The target is a bacterial polyketide cyclase/dehydrase, with the sequence MTLSHISHTLPYSIERIWDTVTDLERFAWRSDIKEIKILDEHNFIEVTKNGTETHFHTIRLVAYNILEFDLNNESIEGHWIGSFRQQGHETLVDFTENVIAKKWFLKPLLAPYLKRQQKQYLKDLQHELERNSSI

The starting binder is an antibody Fv with the sequence VH: QVQLKQSGPGLVAPSQSLSITCTVSGFFRIDYVVSWVRQPPGKGLEWLGVIENEDYRGYNSALKSRLTISKDNSKSQVFLKMNSLQSEDTARYYCASRLFLTPHKHYWGQGTSVTVSA VL: DVLMTQSPLSLPVSLGDQASISCRSSQSLLDDNGDNSLEWYLQKPGQSPKLLIYKASNLYSGVPNRFSGSGSGTDFTLKISRVEAEDLGVYYCFQLVHETATFGGGTKLEIK

Modelled complex:
């Protein structure tokens, strides 16, 4: 089991951050995602630009507070939790993944991969928020 | 659209070293692993090794004393080095990649023919 | 190392025949998920190997459904329901469940 955690304070409202992160139809801000297939209220599939499909099952969705999923694909299974807290004019975001590699040759790569993906997700989010605030 | 382009010498003298470069393109980011495979003329496929990161490499046990696999992520390149070549090392050398999260998505280079002749 | 033994080494057929190729491993190919990490490849003359089957029984994208894989643990079979000319070549089984990967010795599918 591999744990990866990232925490960052963003100079944007919790409403803008939440609306961006939870919108399964407007995902173009995600640099790694080609498509999101919405299956039902609690289930969706992310398809990466490399064609990897990951099934996400929503566990908690508490507006402006907690977003929580189970995730599963050919190579990994795990748990993702995002927490959001407004701090004045800023928002603290806290993303945690807890993941198991399903293949022996993935085990040494998993921790650096998860950290790289978390950093990219945060960069993509910051870029989207900056772009929309340039008015 | 994924492409693995191989480069390296076609003819090598006995006891010299082989160095082959595999340049990987068409993947989004560096989320892939690379294996090396060779095939002597008229014979079967032989797995040589894999590179997964700077800290982990797997090698064919019969060849591991002569093999080094390395990578340069900034150039999307993977390198095979083999020392002390003999005529038995004459083969077509392939690199092959797998997506980290979807390892059945598997891509092969066209191969590099290497002849070891006295 | 895991020893992979294919039989037969050569399989002469007429077009339209069924073909069956066996692969046996010296160790179980079941991974921690209960999946058989056994792959089948076809190599046509002058070409790189192409994946046909992964996880022992899953057809790779674009592979015709006349191909099928079966087996578990140490004993695996590739079947072709009706051989076509494009199916001729050398078939290899391959394992990647243990620290070093291995190919089988190959089975040449050829015209009688």
């Amino acid at each position: 089991m591999t744990l990866s955690h990232i925490s960052h304070t963003l100079p944007y409202s919790i409403e803008r951050i939440w609306d961006t992160v939870t919108d399964l139809e407007r995902f173009a801000w995600r640099s790694d995602i080609k498509e999101i297939k919405i299956l039902d209220e609690h289930n969706f599939i992310e398809v990466t630009k490399n064609g990897t499909e990951t099934h996400f099952h929503t566990i908690r969705l508490v507006a402006y507070n907690i977003l929580e999923f189970d995730l599963n694909n050919e190579s990994i299974e795990g748990h993702w939790i995002g927490s959001f807290r407004q701090q004045g004019h800023e928002t603290l975001v806290d993303f945690t993944e807890n993941v198991i590699a399903k293949k022996w040759f993935l085990k040494p790569l998993l921790a650096p991969y998860l950290k790289r993906q978390q950093k990219q997700y945060l960069k993509d989010l910051q870029h989207e928020l900056e772009r929309n605030s340039s008015i | 659209q994924v492409q693995l382009k191989q480069s390296g010498p076609g003819l090598v003298a006995p006891s010299q070293s082989l160095s082959i470069t595999c340049t990987v393109s068409g993947f989004f980011r560096i989320d892939y692993v690379v294996s090396w495979v060779r095939q002597p003329p008229g014979k079967g496929l032989e797995w040589l090794g894999v590179i997964e990161n700077e800290d982990y490499r797997g090698y064919n046990s019969a060849l591991k004393s002569r093999l080094t696999i390395s990578k340069d992520n900034s150039k999307s390149q993977v390198f095979l080095k083999m020392n002390s070549l003999q005529s038995e090392d004459t083969a077509r050398y392939y690199c092959a990649s797998r997506l980290f999260l979807t390892p059945h998505k598997h891509y092969w280079g066209q191969g590099t023919s290497v002849t070891v002749s006295a | 190392d895991v020893l992979m033994t294919q039989s037969p080494l050569s399989l002469p057929v007429s077009l339209g025949d069924q073909a069956s190729i066996s692969c046996r491993s010296s160790q179980s190919l079941l991974d921690d998920n209960g999946d058989n990490s056994l792959e089948w490849y076809l190599q046509k003359p002058g070409q790189s190997p192409k994946l046909l089957i992964y996880k022992a029984s899953n057809l790779y994208s674009g592979v015709p459904n006349r191909f099928s894989g079966s087996g578990s643990g140490t004993d695996f079979t590739l079947k072709i329901s009706r051989v076509e000319a494009e199916d001729l070549g050398v078939y290899y089984c391959f394992q990647l469940v243990h620290e070093t990967a291995t190919f089988g010795g190959g089975t040449k599918l050829e015209i009688k």

Binder residues carry H: for the heavy chain or L: for the light chain, and are numbered sequentially along each. Residues without a prefix belong to the target. The site combines a helical stretch, rich in hydrophobic residues such as Trp104, Phe105, Pro108, Leu109 and Tyr113, with neighboring strands and loops that include Asn50, Thr52, Glu74, Ser75 and Lys102. All structures and outcomes here are computed, so the scores express predicted interface quality with no experiment behind them.

What happens with H:Glu52Met, in CDR-H2? The mutant scores above the starting sequence and becomes the parent sequence. Glutamate lay against Phe105 and Leu109, placing a charge on a nonpolar surface. Methionine keeps those contacts and adds Pro108. An uncharged side chain probably suits this patch because it needs no water or polar partner.

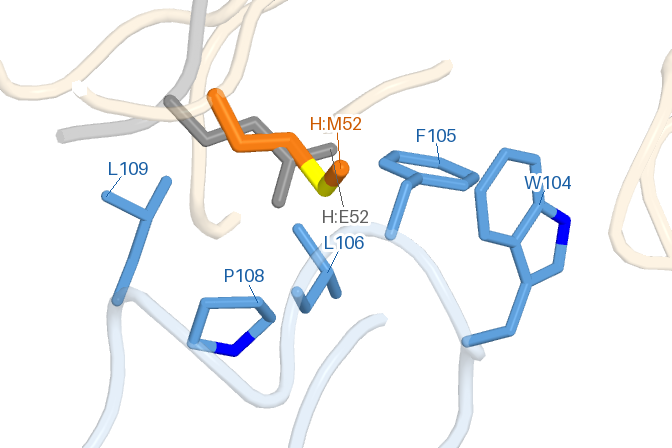
H:Glu52Met near Trp104, Phe105, Pro108 and Leu109, with the old side chain gray, the new one orange and the target's residues blue. Each close-up shows one of several predicted models, with close polar atoms joined by dashes; the text goes by what most predictions agree on, which may be fewer bonds.

How does H:His104Gln, in CDR-H3, fare? It scores far below the parent sequence and is dropped. Histidine rested against Glu74 and hydrogen-bonded to it through both backbone and side chain. With glutamine, the complex cannot be modelled confidently, so no new contacts can be described. The ring's shape and bonding geometry may be what secures this loop.

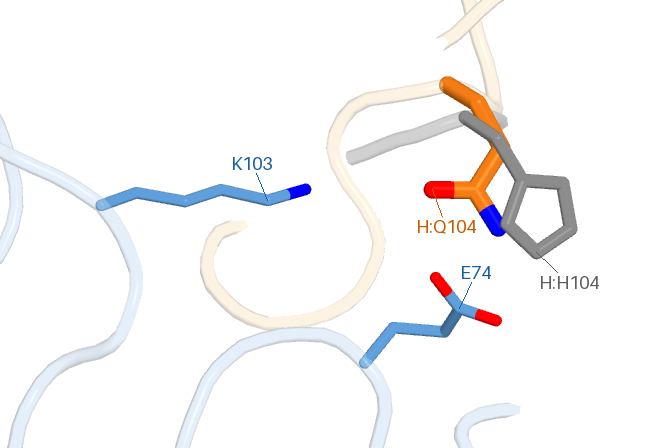
H:His104Gln with the target's Glu74 and Lys103.

What does L:Val97Leu do in CDR-L3? The score is about level, and valine stays. Both residues only graze Trp104, so the extra carbon seems to find nothing useful to cover.

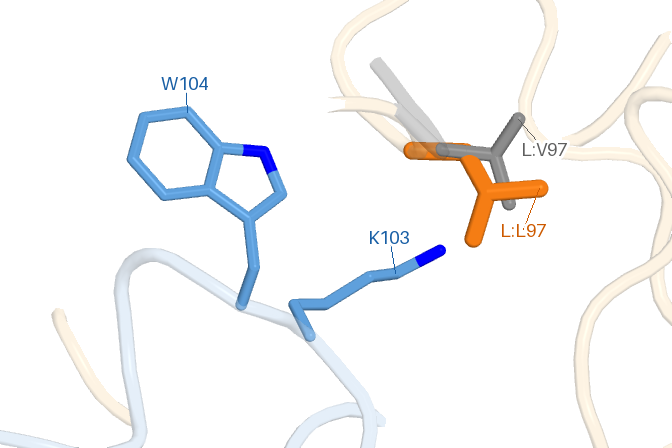
L:Val97Leu with the target's Lys103 and Trp104.

What comes of H:Leu99Asn, in CDR-H3? The mutant roughly ties with the parent sequence and is not kept. Leucine lay against Asn50, whereas asparagine has no consistent target partner. Elsewhere, H:Arg98 gains Phe105, H:Pro103 gains Leu106, and Ile76 passes from H:Leu101 to H:Phe100. Meanwhile H:Met52 loses Leu109, and H:Thr102 its hydrogen bond to Thr52. Either these shifts balance or the contacts involved matter little.

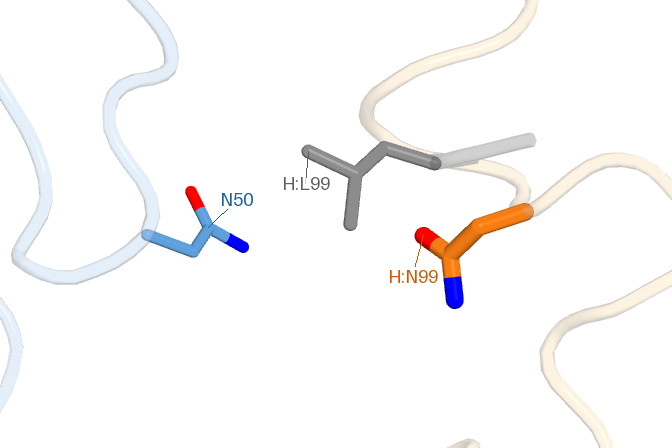
H:Leu99Asn with the target's Asn50.

How does the charge reversal L:Glu99Arg, in CDR-L3, compare? It makes no real difference to the score and is set aside. Either side chain merely brushes Trp104, and neither forms a salt bridge with the target, which may explain why the sign of the charge is unimportant.

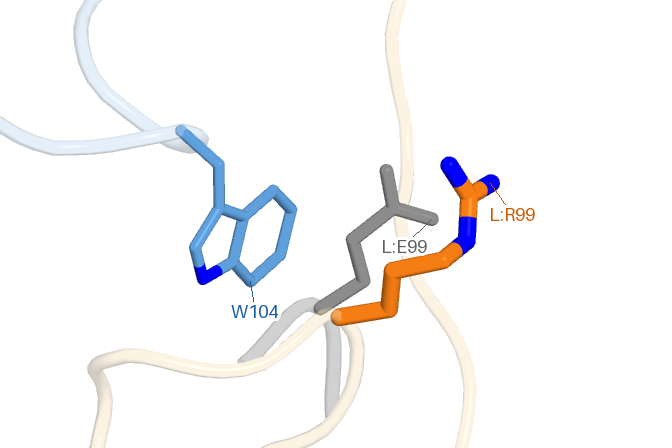
L:Glu99Arg with the target's Trp104.

What about H:Val33Leu, in CDR-H1? It scores on a par with the parent sequence, which retains valine. Both hydrophobic side chains sit against Phe105. H:Phe28 picks up Ser31 while H:Val50 loses Trp104, so the longer residue appears to be accommodated without improving the fit.

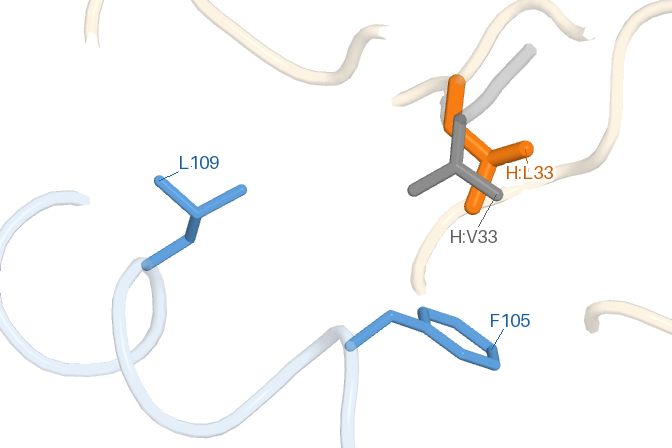
H:Val33Leu with the target's Phe105 and Leu109.

What follows from H:Phe28His, also in CDR-H1? This mutant is far superior by the score and becomes the parent sequence. Phenylalanine made a backbone hydrogen bond to Asn50, while histidine holds no lasting target contact. H:Arg98 gains Phe105, Ile76 passes from H:Leu101 to H:Phe100, H:Met52 loses Leu109, and the bond from H:Thr102 to Thr52 disappears.

Those same shifts accompanied H:Leu99Asn without benefit, so the contacts do not explain the gain. A more polar ring may simply suit an exposed position, or favor a different loop shape.

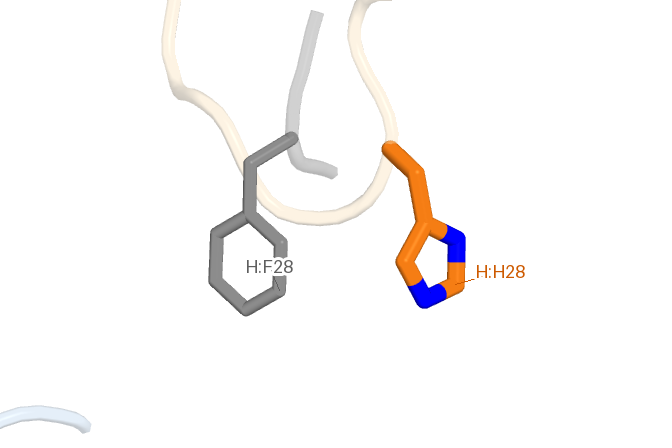
H:Phe28His, with the old binder laid onto the new pose and no target residue close enough to draw.

Where does L:Ala101Trp, in CDR-L3, leave the design? It scores below the parent sequence and is discarded. Alanine had no regular contact with the target. Tryptophan reaches Trp104 and Phe105, and H:Ile30 gains Pro112 and Arg116, but L:Leu96 loses its backbone hydrogen bond to Trp104. The bulky ring may displace a well-seated loop, costing more than the added packing returns.

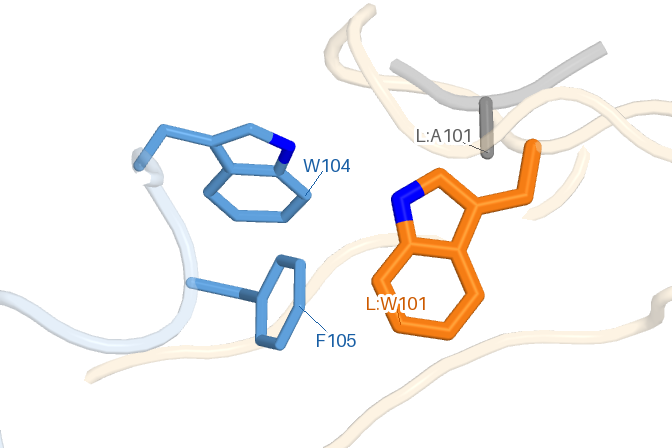
L:Ala101Trp with the target's Trp104 and Phe105.

How does L:Glu99Arg behave now that the parent sequence carries H:His28? The score is again essentially unchanged, and glutamate remains. Both residues still only skim Trp104. H:Phe100 loses its contact with Ile76, apparently at little cost.

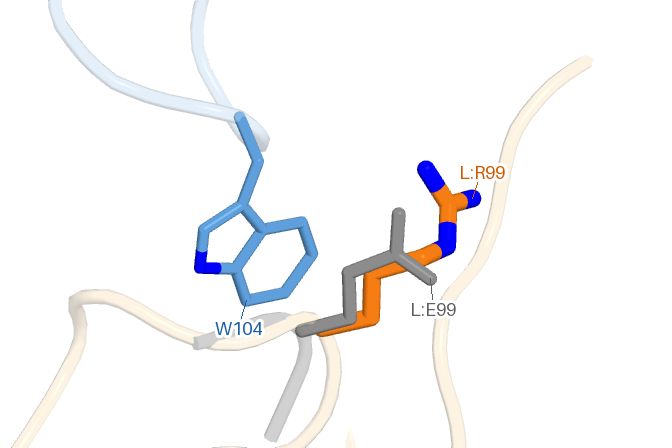
L:Glu99Arg beside the target's Trp104.

What is the effect of H:Pro103His, in CDR-H3? The mutant is inferior by the score, so proline stays. Proline lay against Glu74 and Phe105. Histidine keeps both, adds Ser75, Lys103 and Leu106, and makes a backbone hydrogen bond to Glu74. Wider contact therefore does not ensure a higher score. Proline's rigid ring may hold the loop in a useful shape, or histidine may crowd the space.

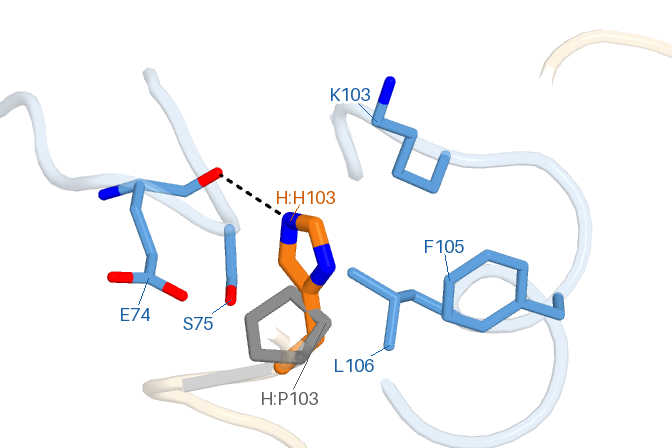
H:Pro103His with the target's Glu74, Ser75, Lys103, Phe105 and Leu106.

How does L:Asn33Phe, in CDR-L1, turn out? It is superior by the score and is carried forward. Asparagine touched only Lys102, whereas phenylalanine spreads across Glu77, Ile100 and Lys102, and L:Leu96 gains Lys103. The ring plausibly benefits from covering the isoleucine and the nonpolar stems of the charged side chains around it.

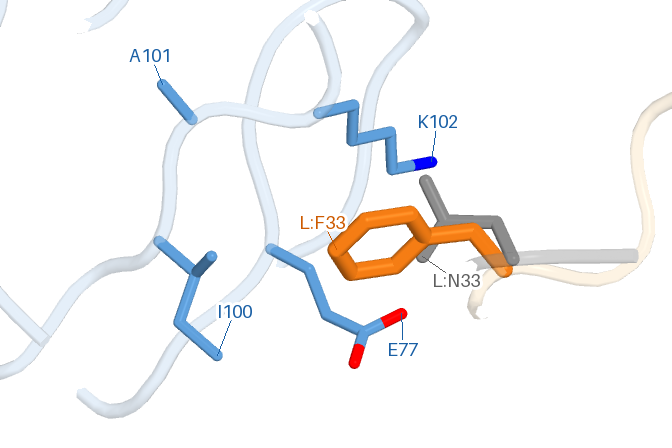
L:Asn33Phe with the target's Glu77, Ile100, Ala101 and Lys102.

What does H:Asn53Trp bring to CDR-H2? The mutant scores below the parent sequence and is left behind. Asparagine hydrogen-bonded to the backbone of Pro108. Tryptophan instead leans on Pro112 and Arg116, while H:Trp47 loses Trp104 and L:Leu96 loses Lys103. A compact polar contact with the helix seems more valuable here than a large ring, which may also nudge the binder out of place.

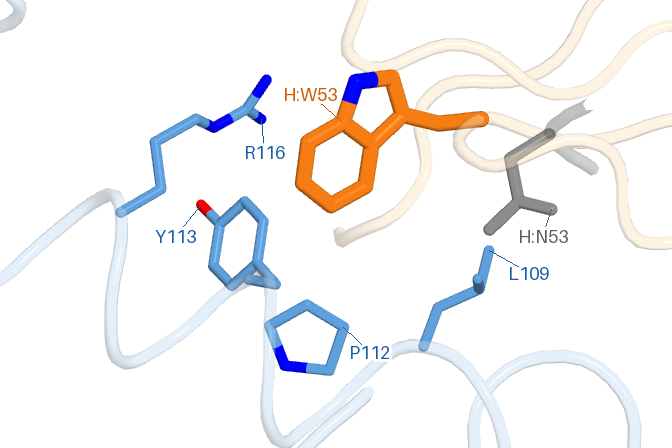
H:Asn53Trp, with the old binder laid onto the new pose, near Leu109, Pro112, Tyr113 and Arg116.

And H:Val33Ile, in CDR-H1? It is inferior by the score, and valine is retained. In this parent sequence valine touches both Phe105 and Leu109, but isoleucine touches only Phe105. Leucine was tolerated in an earlier background, so size alone is an unlikely cause. Isoleucine's extra bulk on a branch close to the backbone may fit less easily.

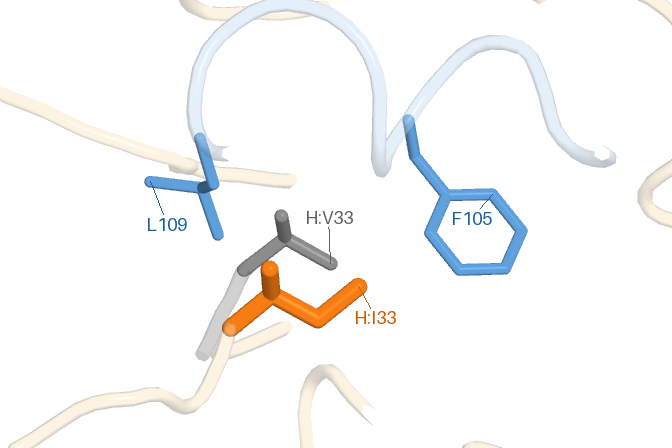
H:Val33Ile with the target's Phe105 and Leu109.

How does H:Met52Ala, in CDR-H2, measure up? The two versions score about equally, and methionine stays. Methionine covered Phe105 and Pro108, while alanine keeps just Pro108. H:Tyr56 gains Trp104, and L:Leu96 loses Lys103. Since so small a residue suffices, the earlier gain at this position probably owed more to removing glutamate than to methionine's length.

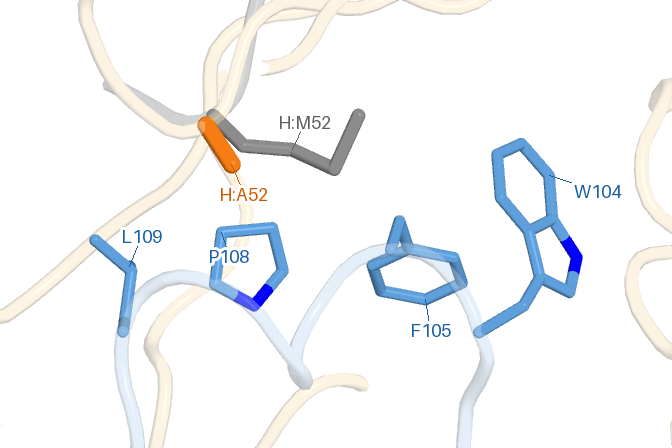
H:Met52Ala with the target's Trp104, Phe105, Pro108 and Leu109.

What results from H:Leu101Ala, in CDR-H3? The score hardly moves, and the mutation is not adopted. Leucine rested on Thr52 and Tyr113 and made a backbone hydrogen bond to Ser75. Alanine gives up the packing but bonds through its backbone to both Ser75 and Thr52. H:Phe100 also gains packing with Ser75, and H:Lys105 bonds to the backbone of Asn50. Against that, H:Trp47 and L:His98 lose their contacts with Trp104, and L:Leu96 loses Lys103. The backbone may matter more here than the side chain.

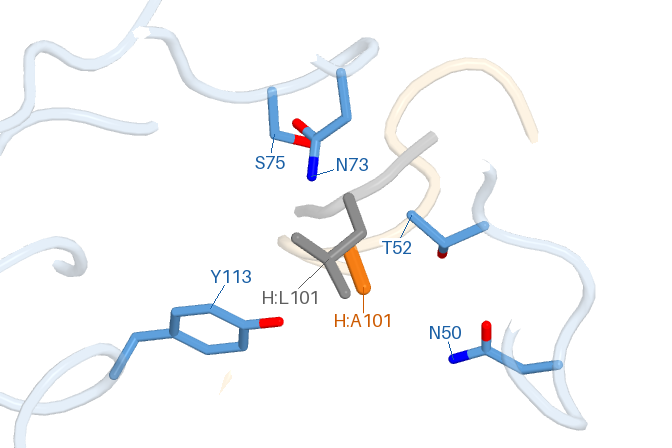
H:Leu101Ala with the target's Asn50, Thr52, Asn73, Ser75 and Tyr113.

How does L:Glu99Lys, in CDR-L3, perform? It scores much like the parent sequence and is not taken up. Glutamate now lies against Trp104, and lysine does the same, presumably because either can offer a hydrocarbon stem to the ring. L:Leu96 loses Lys103 with no evident penalty.

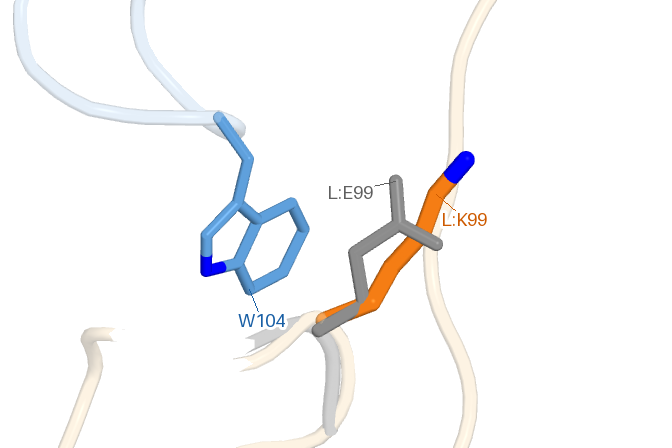
L:Glu99Lys with the target's Trp104.

What does L:Glu99Arg do with L:Phe33 in place? The score stays about the same, and the parent sequence is unchanged. Arginine makes only a glancing contact with Trp104, where glutamate sat more closely. Neither the charge nor this packing appears to count for much.

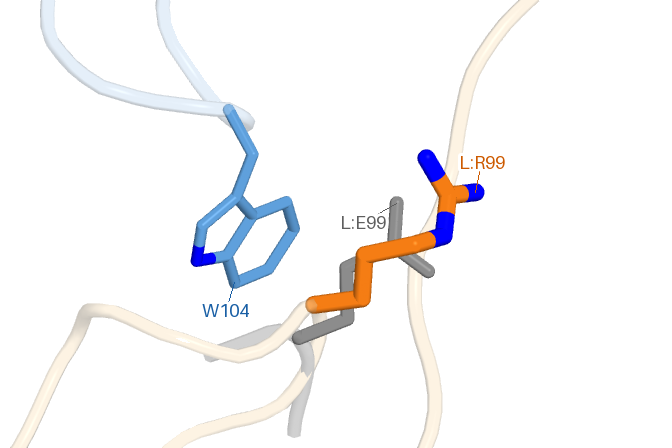
L:Glu99Arg next to the target's Trp104.

The best design overall is H:Glu52Met + H:Phe28His + L:Asn33Phe. It scores far above the starting sequence and has a confidently predicted interface. Its sequence is VH: QVQLKQSGPGLVAPSQSLSITCTVSGFHRIDYVVSWVRQPPGKGLEWLGVIMNEDYRGYNSALKSRLTISKDNSKSQVFLKMNSLQSEDTARYYCASRLFLTPHKHYWGQGTSVTVSA VL: DVLMTQSPLSLPVSLGDQASISCRSSQSLLDDFGDNSLEWYLQKPGQSPKLLIYKASNLYSGVPNRFSGSGSGTDFTLKISRVEAEDLGVYYCFQLVHETATFGGGTKLEIK

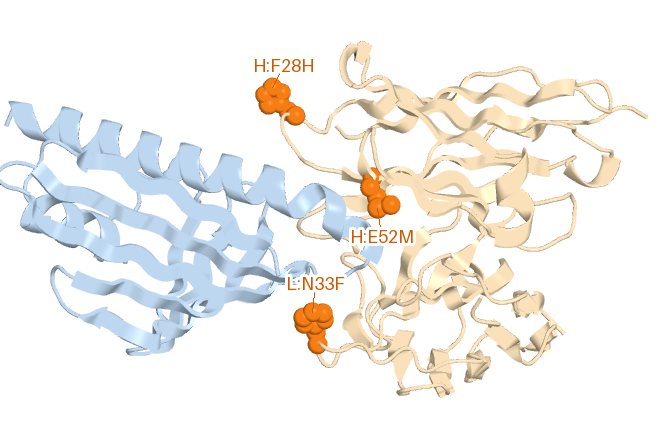
The whole final complex, with the target pale blue, the binder pale orange and the side chains that differ from the start as orange spheres.

The predictions favor a binder that covers the target's hydrophobic helical face with closely fitting nonpolar residues. H:Phe100 spans Leu106, Leu109, Leu110 and Tyr113, although it was never varied. Around Phe105 and Pro108, the preference is for a compact residue like H:Val33 and an uncharged one, methionine or alanine, at H:52. On the neighboring patch of Glu77, Ile100 and Lys102, an aromatic ring at L:33 is favored.

Specific polar contacts appear to hold this packing in place. The predictions most strongly favor keeping H:His104 against Glu74, with the rigid H:Pro103 beside it. They also support H:Asn53 bonding to the backbone of Pro108, and room for the backbone of L:Leu96 to bond to Trp104. The modelled interface further retains backbone bonds from CDR-H3 to Ser75 and a salt bridge from H:Asp31 to Arg116. At H:28, histidine is much preferred to phenylalanine despite making no consistent target contact.

The changes tried at H:99, H:101, L:97 and L:99 make little predicted difference. What the predictions advise against is glutamate at H:52, isoleucine at H:33, glutamine at H:104, histidine at H:103, and tryptophan at H:53 or L:101, where new packing comes at the expense of an existing hydrogen bond.